The target is adenylyl-sulfate kinase from Alphaproteobacteria.

Target sequence: MSLTGLPGVGKSTIAKRVAKDTGALWLWIDQIEVAMKASHMVTDDLADAGYAAAQAVARGALRQGFDVIADCVNPIMLTRAAWRALADDTGARFITVELKCSDQDAHRRRIETRQIDLPGWVGPDWQAVQDRTYEPMLDADVRLDTGLTSVEAAVERLSRALEAAKQET

Starting minibinder sequence: SEEERILREFRFFFRVAERYLARSSLPRIERDVAEIRESFERLLAENESRLSPEIVARLRRRFEEIVARQRREARERARRAQ

Computed backbone of the complex, before any changes:
Amino acid sequence: MSLTGLPGVGKSTIAKRVAKDTGALWLWIDQIEVAMKASHMVTDDLADAGYAAAQAVARGALRQGFDVIADCVNPIMLTRAAWRALADDTGARFITVELKCSDQDAHRRRIETRQIDLPGWVGPDWQAVQDRTYEPMLDADVRLDTGLTSVEAAVERLSRALEAAKQET
Amino acid sequence: SEEERILREFRFFFRVAERYLARSSLPRIERDVAEIRESFERLLAENESRLSPEIVARLRRRFEEIVARQRREARERARRAQ
């Protein structure tokens, strides 16, 4: 399962719950990048390093037969295509999910007030989220709006989609 | 600055493009390059008004250098696989 969406739309909250309910491996790119920035390679620009590391771990996990939830922004078609190619290479089922939040006030509040259980993590401010390049993913298998749908409803829908994909193989 | 943010987005794009093309087979690489070029042009069009012409030209040259190198690498891989 490959998640796509801007920061603060609820990706990590939903991914954590779906992973717990289904046993899938939650690959949280922010967690990987925080660890890299806390390492001896101190830098303010990781570029693609978090994606590269997450994709390497995902390849190993998929080859062992684990389900994976890739939790990242996926702002452009090219990163999304890279996750698809990884699934194809490993023979894994591929489910794409775009999350958005149409309630701009709620989205802004989430960005400005959110606390993540990830020591050393520094998130974007609201202006950075609004300025970020992001291509809408109109062709996603599942599209969810957390301004209209509860976390509980979103978790249930994504858990069912993941279980349904298992039964189709 | 805004320009620095935009340049970081292009650095991210270029690194992702390089890794993607490094796995492209020789039969597929021209299709993959065409799709990546389209994505590059969209990213550039979105940001071009906030960049100097000199920076835009530099970004285009860097893109073409990446493509040219990855085409050569794909041909090398195909020769070694024979």

All structures and binding changes described here are computed predictions, not laboratory measurements.

The first trial is V16N, in the binder's first helix. Judged against the template (the best design so far, here the starting one), the variant's predicted hold on the target is looser. Valine rests against the target's L78 and T79, whereas asparagine reaches only L78. A polar amide probably suits this largely nonpolar spot poorly, and added contacts from the binder's E9 and F12 do not compensate. V16 stays.

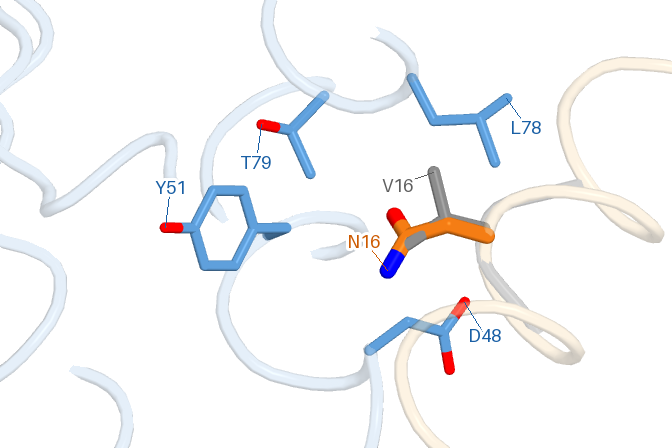
V16N beside the target's D48, Y51, L78 and T79, with the old side chain in gray, the new one in orange and target residues in blue. Only one of the repeated predictions is pictured each time, with dashes for its possible hydrogen bonds; the text goes by what most predictions agree on, which may be fewer bonds.

E46A, in the second helix, is predicted to be a neutral change. The glutamate only grazes the target's T133, and alanine makes no lasting contact, while the binder's N47 gains a hydrogen bond to T133. The glutamate seems to contribute little here, and the template is unchanged.

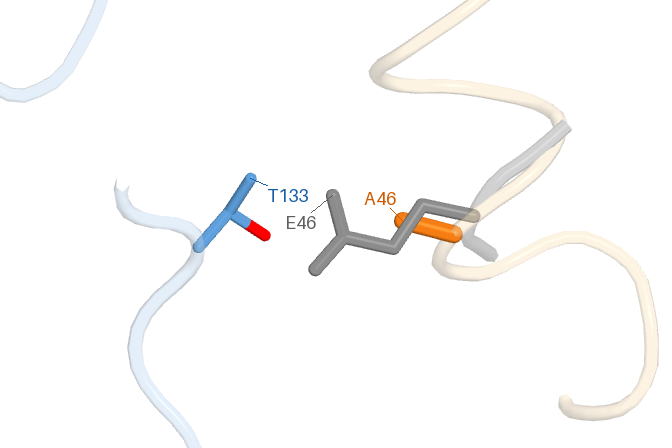
E46A beside the target's T133.

Following E9Y, in the first helix, the modelled complex is less stable. Glutamate hydrogen-bonds to the backbone and side chain of the target's T133. Tyrosine lies against that residue and the target's P75 without bonding, and the binder's R5 loses its hydrogen bond to the backbone of target D131. This loop appears to favor polar pairing over ring packing, so E9 is kept.

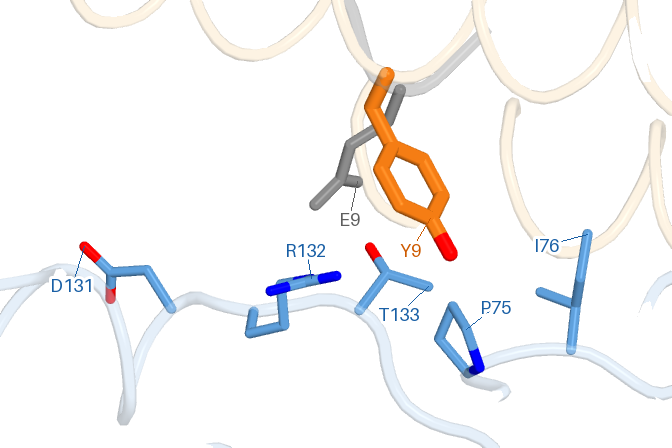
E9Y with the target's P75, I76, D131, R132 and T133.

With R15L, also in the first helix, the predicted grip is neither firmer nor looser than the template's. Leucine still touches the target's D48 but cannot form arginine's salt bridge with it. That bridge may be dispensable because the binder's R19 also pairs with D48. The replacement is not adopted.

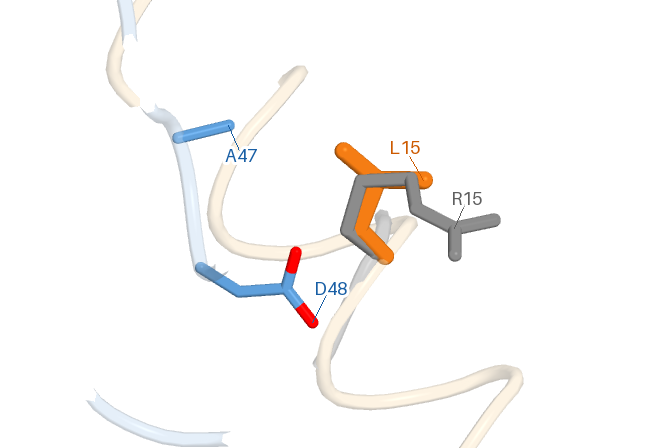
R15L next to the target's A47 and D48.

R8Y is expected to make a worse binder. This first-helix arginine forms a salt bridge with the target's D44 and leans on D45. Tyrosine keeps the D45 contact and hydrogen-bonds to the backbone of target A47, which the binder's R11 stops touching. The new bond probably does not repay the loss of a positive charge beside an acidic loop. R8 remains.

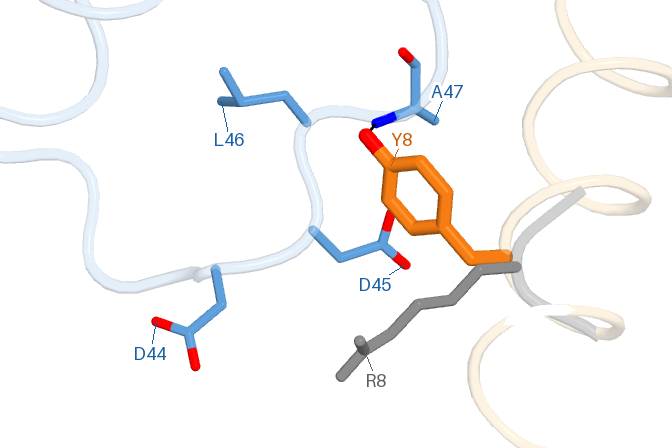
R8Y alongside the target's D44, D45, L46 and A47.

After R19E, the complex is predicted to be much less stable. From the first helix, arginine forms a salt bridge with the target's D48, rests on A52 and hydrogen-bonds to Q55. Glutamate keeps none of this and brings a negative charge near D48. Farther along the helix, R5 lets go of the target's D131 and E9 loses its bond to the backbone of target T133, suggesting that R19 helps seat the whole helix. The template keeps R19.

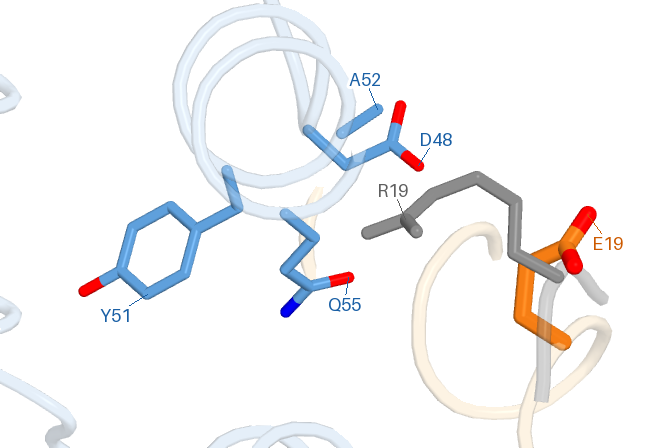
R19E facing the target's D48, Y51, A52 and Q55.

Compared with the template, the E35I variant has a far firmer predicted hold. The contacts of this second-helix position explain little: glutamate brushes the target's M77, and isoleucine brushes M77 and A81. However, the binder's E38 and S39 now settle against M77, so a nonpolar side chain may let the helix sit better on this hydrophobic patch. The gain comes even though the binder's R23 now lies near the target's like-charged R63. The E35I variant becomes the template.

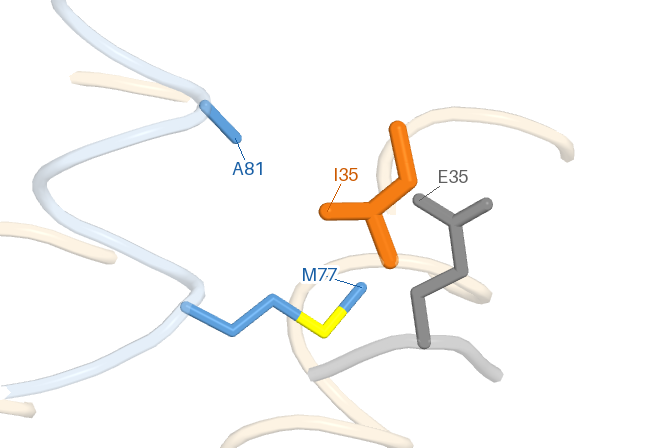
E35I near the target's M77 and A81.

R42I, further along the second helix, is predicted to give a much worse binder. Isoleucine touches the target's E135 but cannot replace arginine's salt bridge to it, and the binder's E46 now sits close to that same negative charge. The arginine probably both holds E135 and offsets the repulsion between the glutamates. R42 is retained.

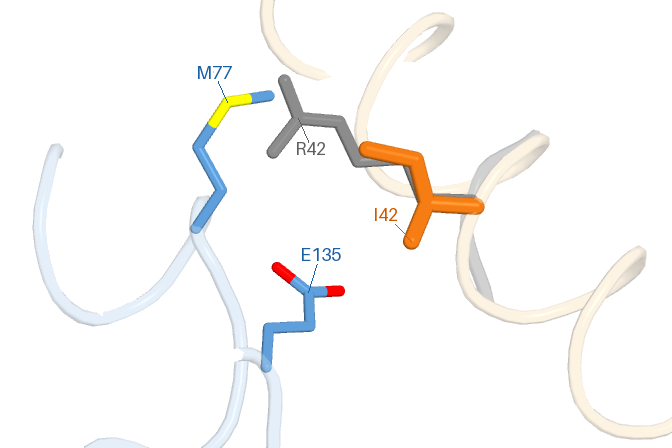
R42I with the target's M77 and E135.

Following the neighboring replacement L43Y, the computed stability of the complex falls sharply. Leucine sits against the target's T133, and tyrosine keeps that contact while also reaching I76. The contacts do not account for the drop, though the larger ring may fit the space poorly. L43 stays.

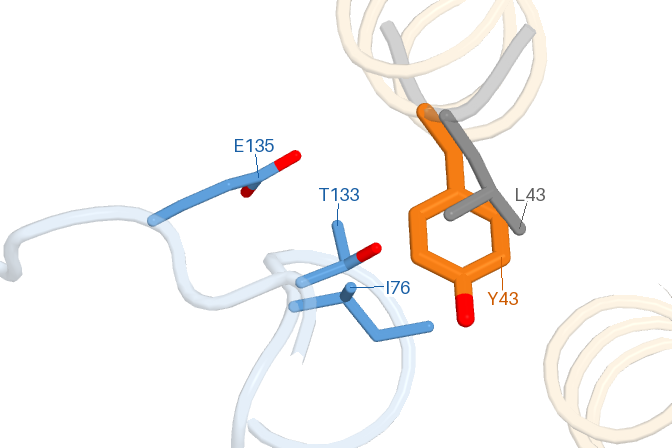
L43Y among the target's I76, T133 and E135.

Measured against the template, R19K has a much looser predicted hold. Lysine preserves the salt bridge with the target's D48 but loses the contact with A52 and the hydrogen bond to Q55. As with glutamate here, the binder's R5 releases target D131, and E9 loses its bond to the backbone of target T133. Charge alone therefore seems insufficient, and the position probably needs the reach and hydrogen bonding of arginine's guanidinium group. R19 is kept.

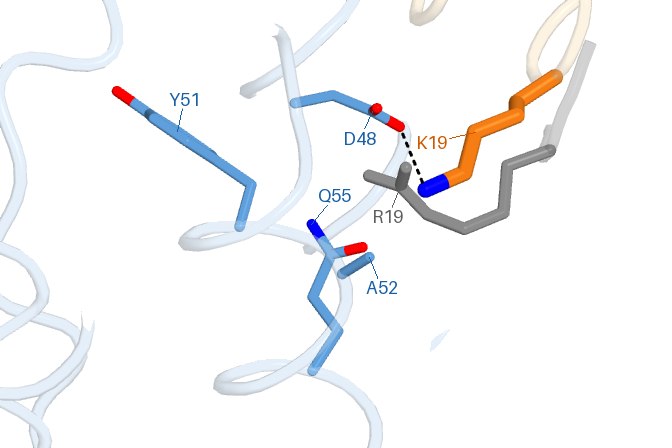
R19K facing the target's D48, Y51, A52 and Q55.

V67A, in the third helix, is expected to weaken binding. Neither valine nor alanine is in sustained contact with the target, so the interface offers no clear explanation. The smaller side chain might leave the binder's own helices less well supported. The template keeps V67.

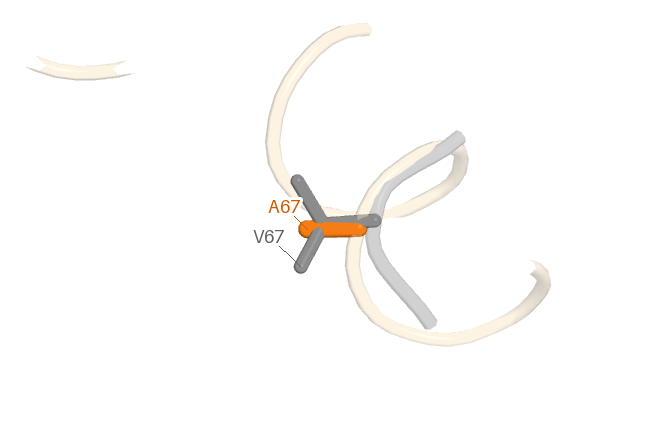
V67A, with no target residue close enough to be drawn.

With R11Q, in the first helix, the modelled complex is about equally stable. Glutamine gives up arginine's salt bridge with the target's D45 and finds no other partner. Meanwhile, the binder's R28 pairs with target D89, and R42 lies more closely against target E135. The lost bridge is either minor or offset by these changes, and the replacement is not carried forward.

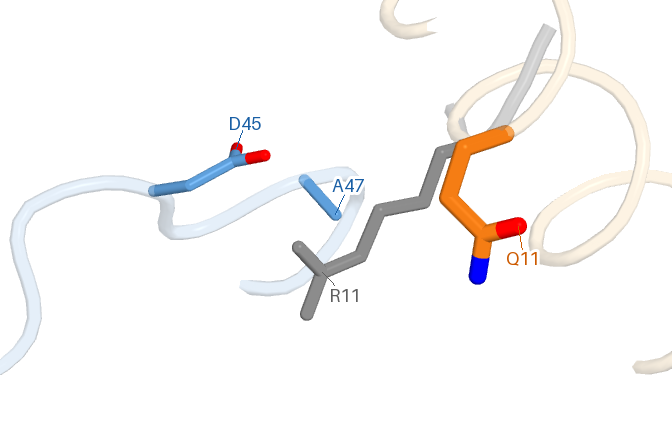
R11Q near the target's D45 and A47.

The R23E variant is predicted to hold the target about as firmly as the template does. This first-helix arginine lies near the target's R59 and R63, and glutamate turns that like-charge encounter into a salt bridge with R59. The binder's R28 again pairs with target D89. The charges look better matched, but pairs near the edge of an interface may be too exposed to water to add much. R23 remains.

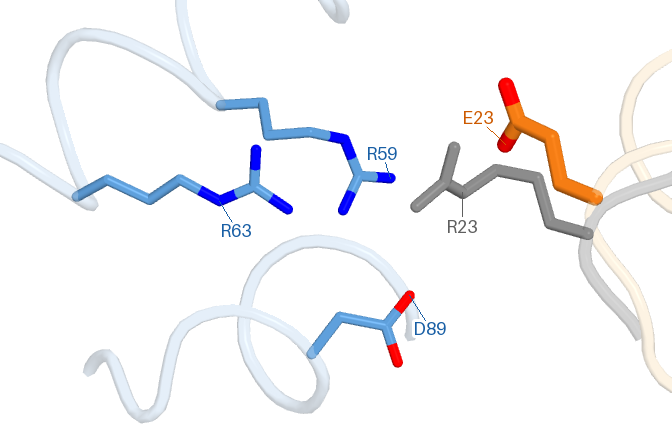
R23E with the target's R59, R63 and D89.

F13N, in the first helix, is predicted to make a worse binder. Phenylalanine spans the target's I76 and L78, while asparagine touches only I76. In the second helix, S39 loses its hydrogen bond to the backbone of target L78, and N47 loses its bond to target T133. The ring probably covers this hydrophobic patch and helps position the adjacent helix. F13 stays.

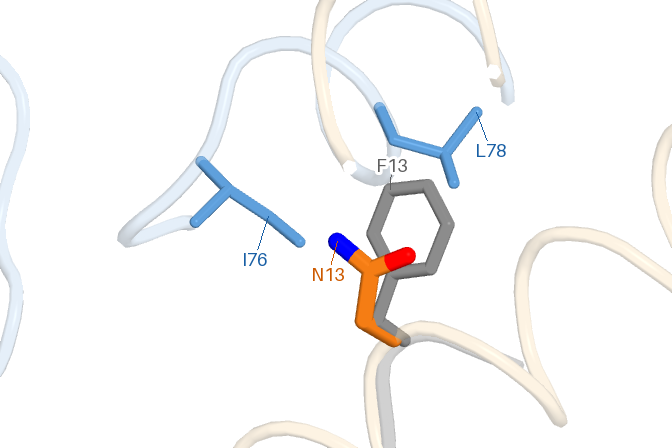
F13N beside the target's I76 and L78.

Following E46A, now made on the template carrying I35, the complex is predicted to be more stable. Both side chains merely skim the target's T133. Elsewhere, the binder's R5 gains contact with target R132, R28 pairs with target D89, and R42 rests against target E135, although the R28 and R42 changes also appear in neutral trials. Removing a negative charge near E135 may help. Since the same replacement is neutral in the starting design, its benefit seems to depend on context. This variant becomes the template.

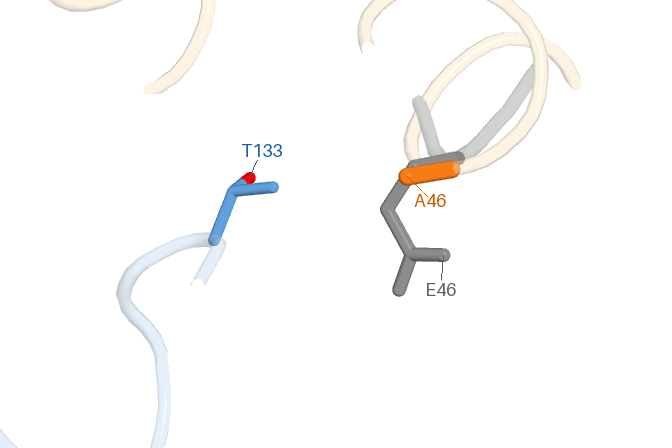
E46A beside the target's T133, in the design carrying I35.

Against this template, R5Y has a looser predicted hold. Near the start of the first helix, arginine hydrogen-bonds to the backbone of the target's D131 and lies along D131 and R132. Tyrosine keeps no stable contact with the target. A long, flexible hydrogen-bond donor seems to reach this stretch better than a rigid ring, so R5 is retained.

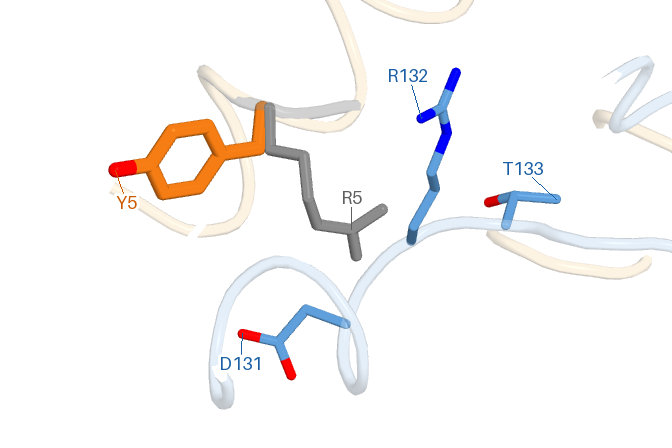
R5Y with the target's D131, R132 and T133.

F13I is expected to give a much worse binder. In this template, phenylalanine rests on the target's L78, whereas isoleucine touches I76 instead, and the binder's R5 loses its contacts with target D131 and R132. Both asparagine and isoleucine miss L78, which suggests that the ring's size and shape matter beyond simple hydrophobicity. F13 is kept.

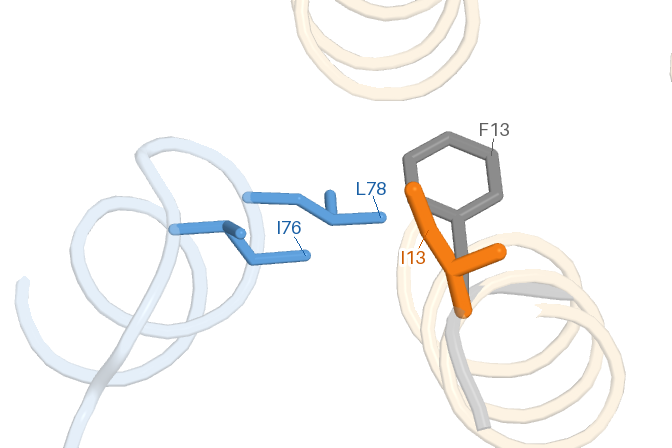
F13I beside the target's I76 and L78.

The best design overall carries E35I and E46A, and is predicted to bind far better than the starting design, with a confidently modelled interface.

Final sequence: SEEERILREFRFFFRVAERYLARSSLPRIERDVAIIRESFERLLAANESRLSPEIVARLRRRFEEIVARQRREARERARRAQ

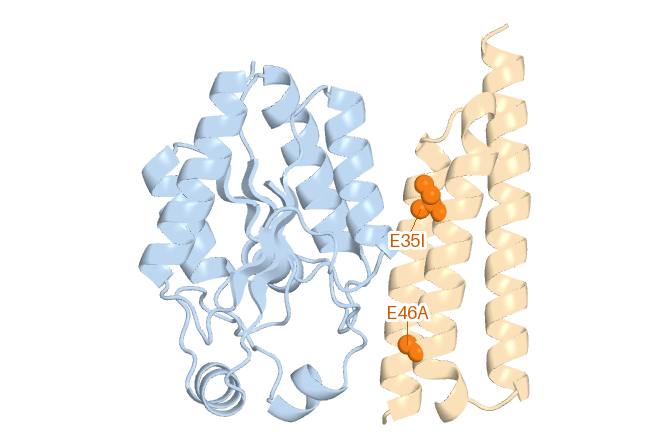
The final complex, with the target in pale blue, the binder in pale orange and the side chains that differ from the start as orange spheres.

For this target, the predictions favor a nonpolar center flanked by specific polar contacts. The target's surface from I76 to A82 is best served by an aromatic ring at binder position 13 that reaches L78, a small hydrophobic residue such as valine at 16, and isoleucine rather than glutamate at 35, near M77. The binder's F12 and Y20 also lie across this part of the interface, though no trial tests them.

Around that center, the predictions favor arginine at binder position 19 for the target's D48 and Q55, at 42 for E135, at 5 for the D131 backbone, and at 8 beside the acidic D44 and D45. Near the target's T133, they favor a hydrogen-bonding glutamate at 9, leucine at 43 and, once I35 is present, alanine at 46. Binder positions 11, 15 and 23 each tolerate the replacement tried, so not every salt bridge is worth pursuing.

The predictions argue against polar amides at binder positions 13 and 16, isoleucine at 13 or 42, and tyrosine at 5, 8, 9 or 43. They also disfavor lysine or glutamate at 19, and shrinking V67 to alanine, even though it lies away from the target.